# Interface mutations in a minibinder against a methyltransferase DNA binding domain

The target was a methylated-DNA-[protein]-cysteine S-methyltransferase DNA binding domain-containing protein from Microbacteriaceae, or possibly one domain of it: MDEDFIEGVHAVVEGVPPGHVIAYSQVAALIGSRSARGVGRVMRYYGSALPWWRVVRSDGVVPAERAARAAAHYDAEGTPYTVTANGLRLGRAAFTD

The starting design was a 63-residue minibinder: DDEEDSKQAKELFKILLHRNPGSIFKFKWKDFKKFFKKYKKKYGPIKSKKSKDEFLEAFKKAQ

Co-folded model of the target and the binder:
């Protein structure tokens, strides 16, 4: 993977404040890229060292296999979300637009 | 040297975004990194709390 791209993802994701989330496409945009898929790949390889729960889909959906771990972080940080049948969904107020 | 600058730039960017949570989409990493390098070249090291605050304010004003 491109080192400059990885650096940019780290910089943006680590900058997302507690209680807030950002979409993959928004991370890409802030580093001058169109590659939301590339952001997802960086998060898969390096995400354990990053606040990965703060990077979500634009529709706010977090799938069931990550929902419990993400919810623990959201509870600790005061991030608004609702529990769904298939996981959880971030409240609109959690996004920093 | 480049590694140290990258680390410092990321630290300062994190501070900027945490201080301005409603505005994080205004601040692009590429612009910040470029400004950081130019600022350091012109004014020297950014070491003290005061110089860090001055740098961040200068960046925000340039936007």
């Amino acid at each position: 993977m491109d080192e400059d791209f990885i650096e940019g993802v780290h910089a943006v994701v680590e900058g997302v404040p507690p209680g807030h989330v950002i979409a993959y496409s928004q991370v890409a945009a802030l580093i001058g890229s169109r590659s939301a898929r590339g952001v997802g790949r960086v998060m898969r390889y390096y995400g354990s060292a990053l606040p990965w729960w703060r990077v979500v889909r634009s529709d706010g959906v977090v799938p069931a296999e990550r929902a419990a771990r993400a919810a623990a972080h959201y509870d600790a940080e005061g991030t608004p979300y609702t529990v769904t049948a298939n996981g959880l969904r971030l409240g609109r107020a959690a996004f920093t637009d | 040297d480049d590694e140290e600058d990258s680390k410092q730039a990321k630290e300062l960017f994190k501070i900027l975004l945490h201080r301005n949570p409603g505005s994080i989409f205004k601040f692009k990493w590429k612009d910040f990194k470029k400004f950081f390098k130019k600022y350091k070249k012109k004014y020297g090291p950014i070491k003290s709390k005061k110089s860090k605050d001055e740098f961040l304010e200068a960046f925000k004003k340039a936007q």

The target site comprised a helical face from Asp4 to Gly15, a loop carrying Pro17 and Ile22, a helical stretch from Gln26 to Ile31, and the terminal Thr96 and Asp97. The binder met it with helix 1, helix 2 and the loop between them.

All structures and outcomes below were computed by a prediction model and may not reflect real binding. Each mutant was made from, and compared with, the best design at that point, called the parent.

## Binder helix 1 and the aromatic side chains

Against the target, the K10M/F25G mutant was predicted to perform far worse than the parent. Binder Lys10 had rested on target Ala11, while binder Phe25 had lain among target Ile22, Gln26, Leu30, Thr96 and Asp97. The mutant could not be placed reliably. Glycine removes the side chain and loosens the backbone, a plausible cause, although K10M may have contributed.

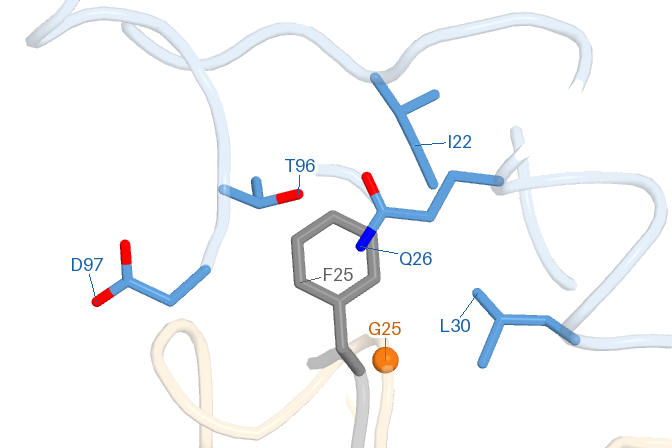
F25G is shown with target Ile22, Gln26, Leu30, Thr96 and Asp97, with the old side chain in gray, the new residue in orange and the target residues in blue. These views use one predicted model apiece and draw its polar contacts as dashes; the text counts only contacts that most of the models share.

The L17Y/W29V mutant seemed, in the model, to bind far less strongly than the parent. Binder Leu17 had covered target Gly15. Binder Trp29 had spanned target Glu7, Gly8, Ala11 and Ile31 and made a backbone-to-backbone hydrogen bond with target Leu30. No dependable complex emerged for the mutant. Glycine and alanine leave room on a helix for a broad ring, which valine probably could not replace.

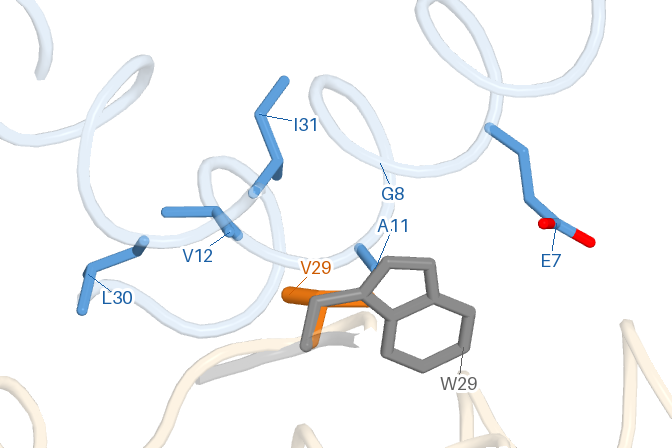
W29V is laid onto the parent's pose beside target Glu7, Gly8, Ala11, Val12, Leu30 and Ile31.

When L17E/F25N was applied, contact with the target was expected to weaken greatly. Binder Glu17 still lay against target Gly15. Binder Asn25 kept target Gln26 and formed a hydrogen bond with Asp97, but gave up the packing against Ile22, Leu30 and Thr96. The new bond apparently did not make up for the lost nonpolar contact, and a glutamate may also have been unwelcome on this acidic target.

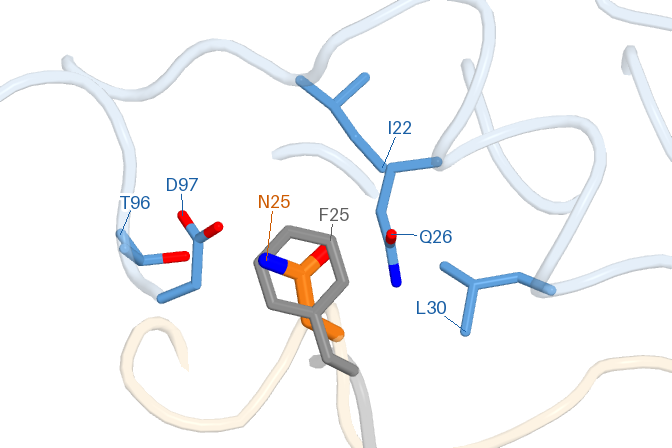
F25N is shown among target Ile22, Gln26, Leu30, Thr96 and Asp97.

The S6Y/W29F mutant probably bound far worse, according to the prediction. Binder Ser6 had hydrogen-bonded to target Glu7, at the edge of the surface covered by binder Trp29, and the mutant's position on the target was uncertain. Phenylalanine is aromatic but smaller than tryptophan and may have covered that surface incompletely. A bulky tyrosine in place of the serine could also have been responsible.

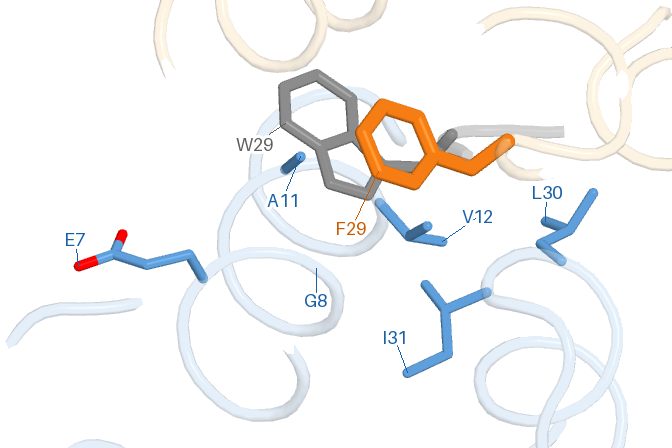
W29F is shown against target Glu7, Gly8, Ala11, Val12, Leu30 and Ile31.

The binder with F13L/W29E was a far weaker predicted hit than the parent. Binder Phe13 had sat on target Ala11 and Val12, sharing Ala11 with binder Trp29. With both rings gone, the model found no trustworthy arrangement, and binder Glu29 would have brought a like charge near target Glu7. Valine, phenylalanine and glutamate at binder position 29 had each accompanied a large loss, suggesting a need for tryptophan, though none was tested alone.

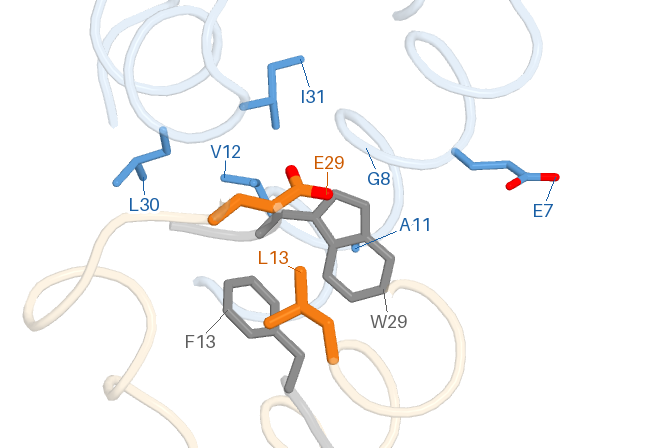
W29E and F13L are shown with target Glu7, Gly8, Ala11, Val12, Leu30 and Ile31.

## Binder helix 1 and the connecting loop

Following L17K/F27Y, the modelled complex was about as stable as that of the parent, which was retained. Binder Lys17 lay on target Gly15 as leucine had, and binder residue 27 only grazed target Leu30 with either ring. The hydrocarbon stem of lysine may have stood in for leucine, while the added tyrosine hydroxyl found no evident partner on the target.

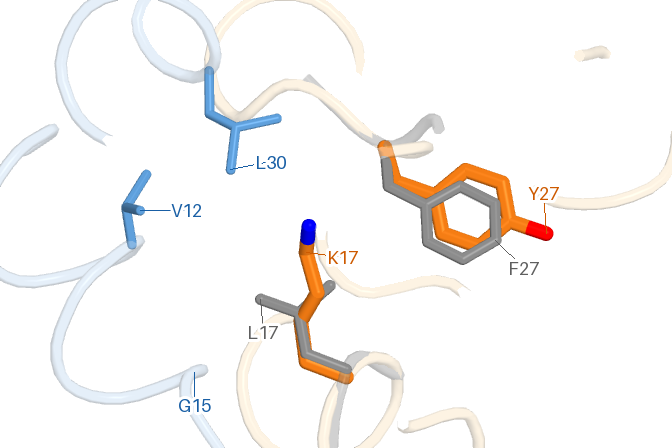
L17K and F27Y are shown near target Val12, Gly15 and Leu30.

Against the target, the K14E/I24T mutant was computed to perform far worse than the parent. Binder Lys14 had leaned on target Glu14, and binder Ile24 on target Pro17 and Thr96. The mutant's placement was too uncertain to assign contacts. The charge reversal may have set two glutamates against each other, and threonine offered less nonpolar surface to the proline ring. Either could account for the loss.

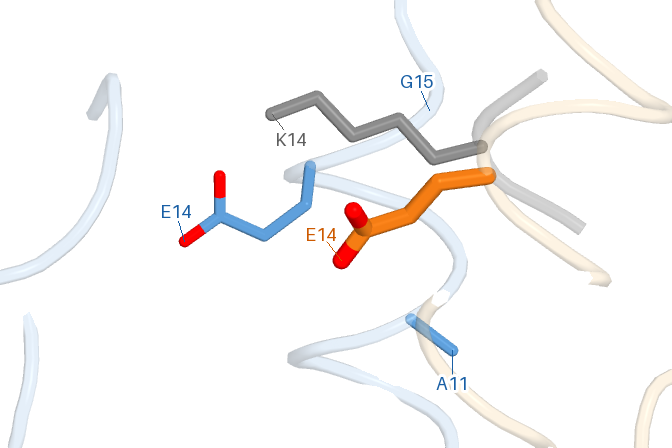
K14E is shown opposite target Ala11, Glu14 and Gly15.

The K10R/F25L mutant appeared, in the model, to bind more strongly than the parent and replaced it. Binder Arg10 kept the contact with target Ala11. Binder Leu25 retained target Ile22, Gln26, Thr96 and Asp97, though not Leu30 in this structure, and binder Ile24 additionally reached target Val16. Leucine may have preserved the hydrophobic contact while letting the loop settle better, but its share could not be separated from that of arginine.

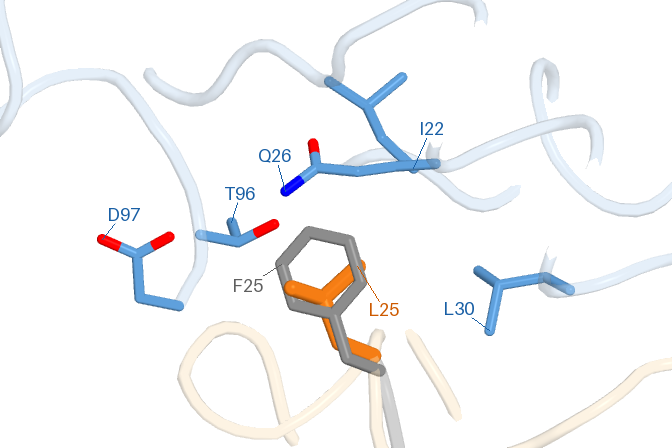
F25L is shown among target Ile22, Gln26, Leu30, Thr96 and Asp97.

With I24L/K28Q applied, contact with the target was expected to weaken. Binder Leu24 met target Val16, Pro17 and Thr96 just as isoleucine had, and binder Gln28 stayed on target Leu30 in place of lysine. The contacts therefore did not explain the decline. Altered branching and the loss of a positive charge near an acidic target were both possible causes.

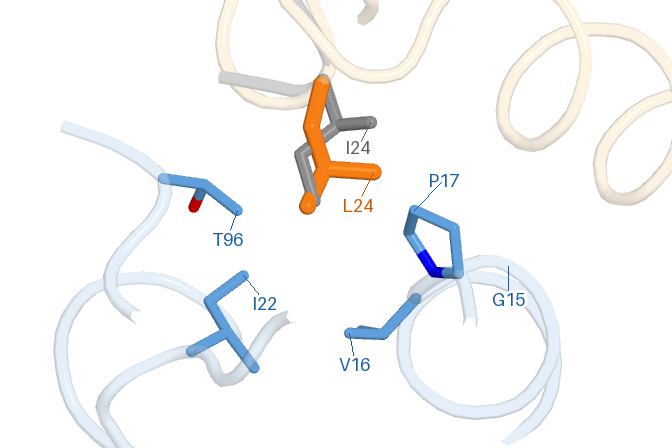
I24L is shown with target Gly15, Val16, Pro17, Ile22 and Thr96.

## Binder helix 2 and loop position 25

The K30M/Y43N mutant probably bound better, by the prediction, and became the parent. Binder Met30, like the lysine before it, only brushed target Leu30 and Ile31, and binder residue 43 had no consistent target contact in either form. Elsewhere, binder Lys14 reached target Gly15 and binder Lys33 gained a salt bridge with target Asp4. The benefit may thus have been indirect, perhaps through the seating of helix 2.

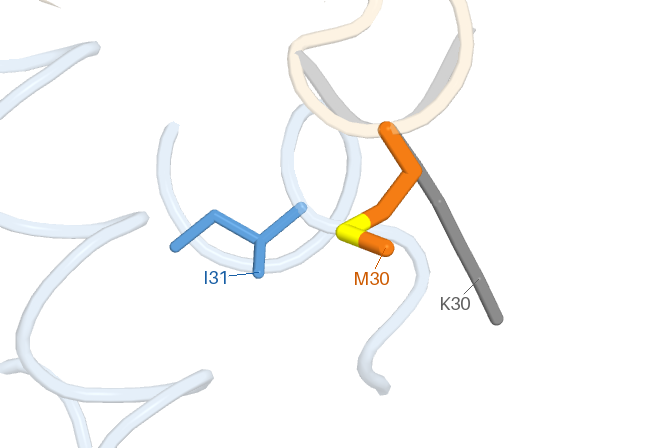
K30M is shown beside target Ile31.

The binder with H18T/L25N was a much weaker computed hit than the parent. Binder His18 had rested on target Gly15 and Pro17, whereas threonine scarcely reached Gly15. Binder Leu25 had contacted target Ile22, Gln26, Leu30, Thr96 and Asp97 in this parent, and asparagine kept only Asp97. Although binder Lys14 gained contact with target Glu14, binder Pro21 and Ile24 both left target Pro17, suggesting that the loop had partly lifted away.

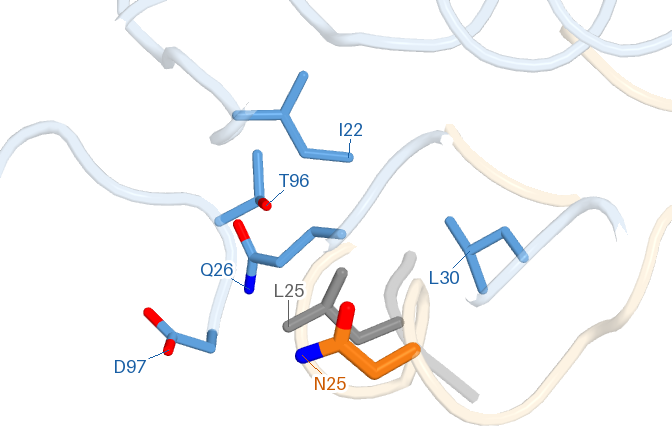
L25N is shown with target Ile22, Gln26, Leu30, Thr96 and Asp97.

Following L25F/M30K, which restored two starting residues, the complex was predicted to be far less stable. Binder Phe25 had the same target neighbours as leucine, and binder Lys30 grazed target Leu30 but no longer Ile31. Binder His18 gained a hydrogen bond to the backbone of target Glu14, while binder Arg10 lost its salt bridge to that residue and binder Lys14 left target Gly15. Leu25, Met30 or both evidently mattered to the binder, though their own contacts hardly showed why.

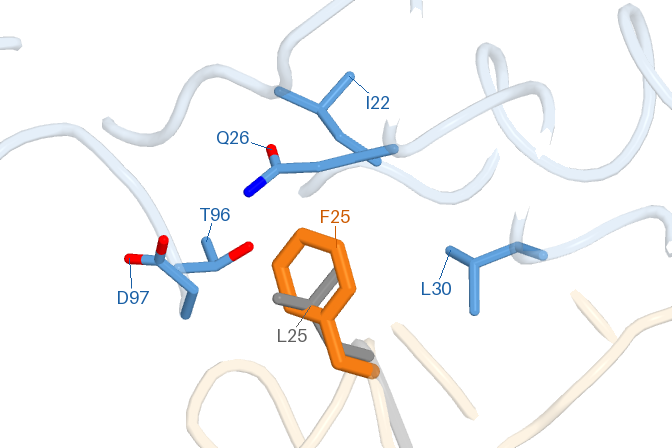
L25F is shown among target Ile22, Gln26, Leu30, Thr96 and Asp97.

## The target's first helix and adjoining loop

Against the target, the L17M/I24A mutant was predicted to perform worse than the parent. Binder Met17 kept the contact with target Gly15, and binder His18 gained a hydrogen bond to the backbone of target Glu14. Where binder Ile24 had pressed on target Pro17 and Thr96, alanine only skimmed Leu30 and Thr96. The shortened side chain at position 24 was thus the likelier cause.

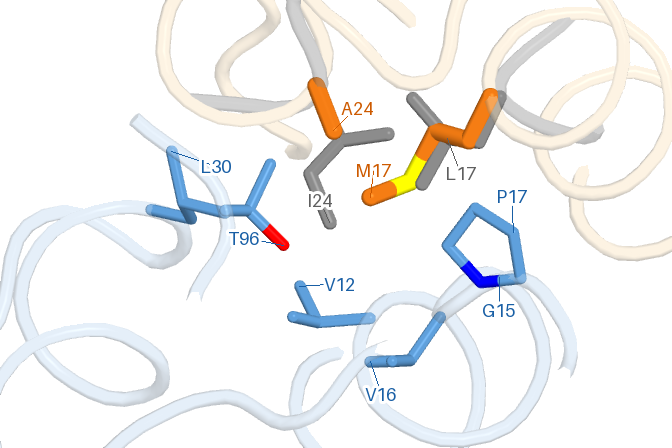
L17M and I24A are shown with target Val12, Gly15, Val16, Pro17, Leu30 and Thr96.

The P21F/K28M mutant seemed, as modelled, to bind far less strongly than the parent. Binder Phe21 kept target Pro17 and added His20, while binder Met28 kept target Leu30 and added Ala29. Binder Lys14 and His18 also gained contacts with target Glu14. However, binder Arg10 lost its salt bridge to that glutamate, and binder Ile24 and Leu25 lost target Pro17 and Ile22, respectively. Replacing the rigid proline may have reshaped the loop at the expense of its existing packing.

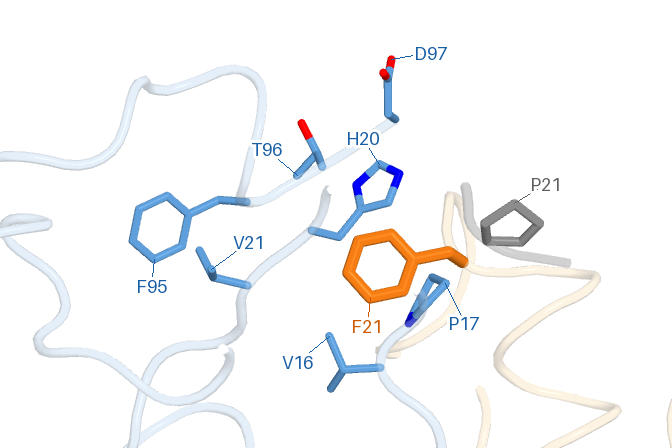
P21F is shown with target Val16, Pro17, His20, Val21, Phe95, Thr96 and Asp97.

When G22Q/K33I was applied, contact with the target was expected to weaken sharply. Binder Lys33 had formed salt bridges with target Asp4 and Glu7, whereas isoleucine made no lasting contact. Binder Gln22 only brushed target His20 and Asp97, where glycine had had no regular partner. A new salt bridge from binder Arg10 to target Glu7 apparently did not compensate. The lost charge pairing was a plausible cause, although the loop may also have needed glycine's flexibility.

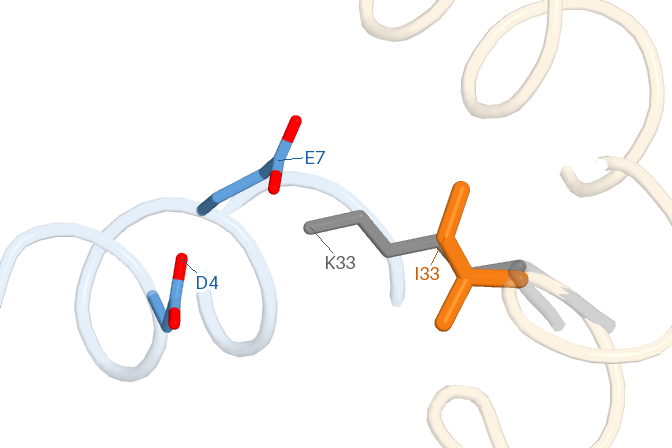
K33I is shown opposite target Asp4 and Glu7.

The F13Y/L17M mutant probably bound better, according to the model, and was carried forward. Binder Tyr13 covered target Ala11 and Val12 as phenylalanine had, and binder Met17 took leucine's place on target Gly15. Binder His18 gained the hydrogen bond to the backbone of target Glu14, while binder Lys14 left target Gly15. That bond had also appeared in poorer mutants, so the contacts did not clearly explain the gain. L17M had now featured in both a loss and a gain, leaving its own effect unresolved.

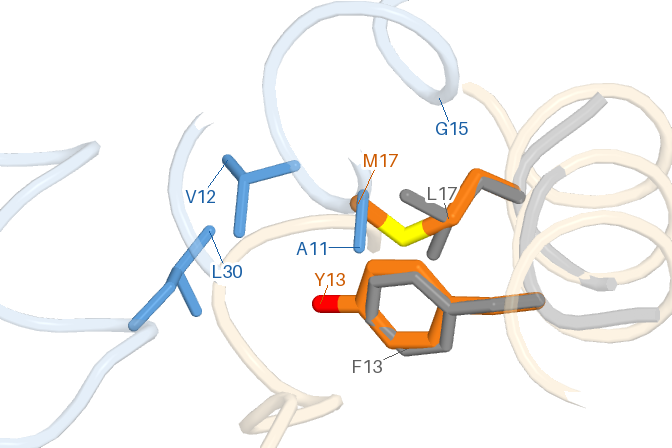
F13Y and L17M are shown with target Ala11, Val12, Gly15 and Leu30.

## The interface as a whole

The best design carried K10R/F13Y/L17M/F25L/K30M/Y43N. It was predicted to bind far better than the starting design, and its interface was modelled with confidence.

Its sequence was: DDEEDSKQARELYKILMHRNPGSILKFKWMDFKKFFKKYKKKNGPIKSKKSKDEFLEAFKKAQ

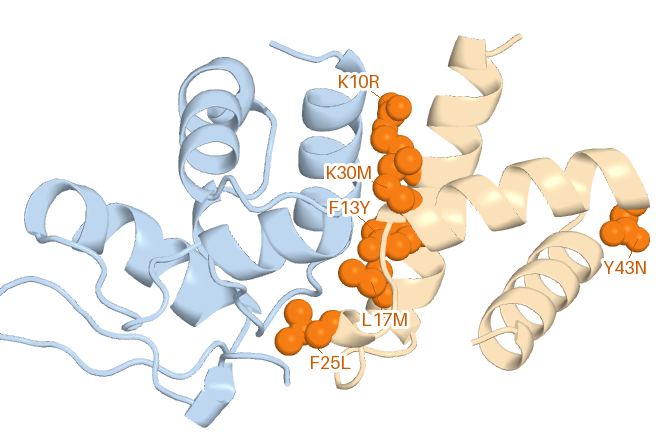
The final complex is shown with the target in pale blue, the binder in pale orange and the side chains that differ from the start as orange spheres.

Because the mutations came in pairs, preferences at single positions remained inferences. Along the target's first helix, the predictions favored broad rings over small residues: binder Trp29 across target Gly8 and Ala11, and an aromatic residue at binder position 13 over target Ala11 and Val12. Binder position 17, above target Gly15, accepted leucine, methionine or lysine. The acidic residues of that helix were best met by binder Ser6 and Lys33 near target Glu7, with positive side chains at binder positions 10 and 14.

Around target Pro17, the predictions favored keeping binder His18, Pro21 and Ile24, along with Gly22 in the loop. They favored a hydrophobic residue at binder position 25, facing target Ile22 and Gln26, and the best designs combined leucine there with binder Met30. They disfavored mutants that replaced binder Trp29, put glycine or asparagine at position 25, shortened Ile24, removed Lys33 or introduced glutamate opposite the acidic helix. Added contacts brought no predicted gain when the loop's existing packing was lost with them.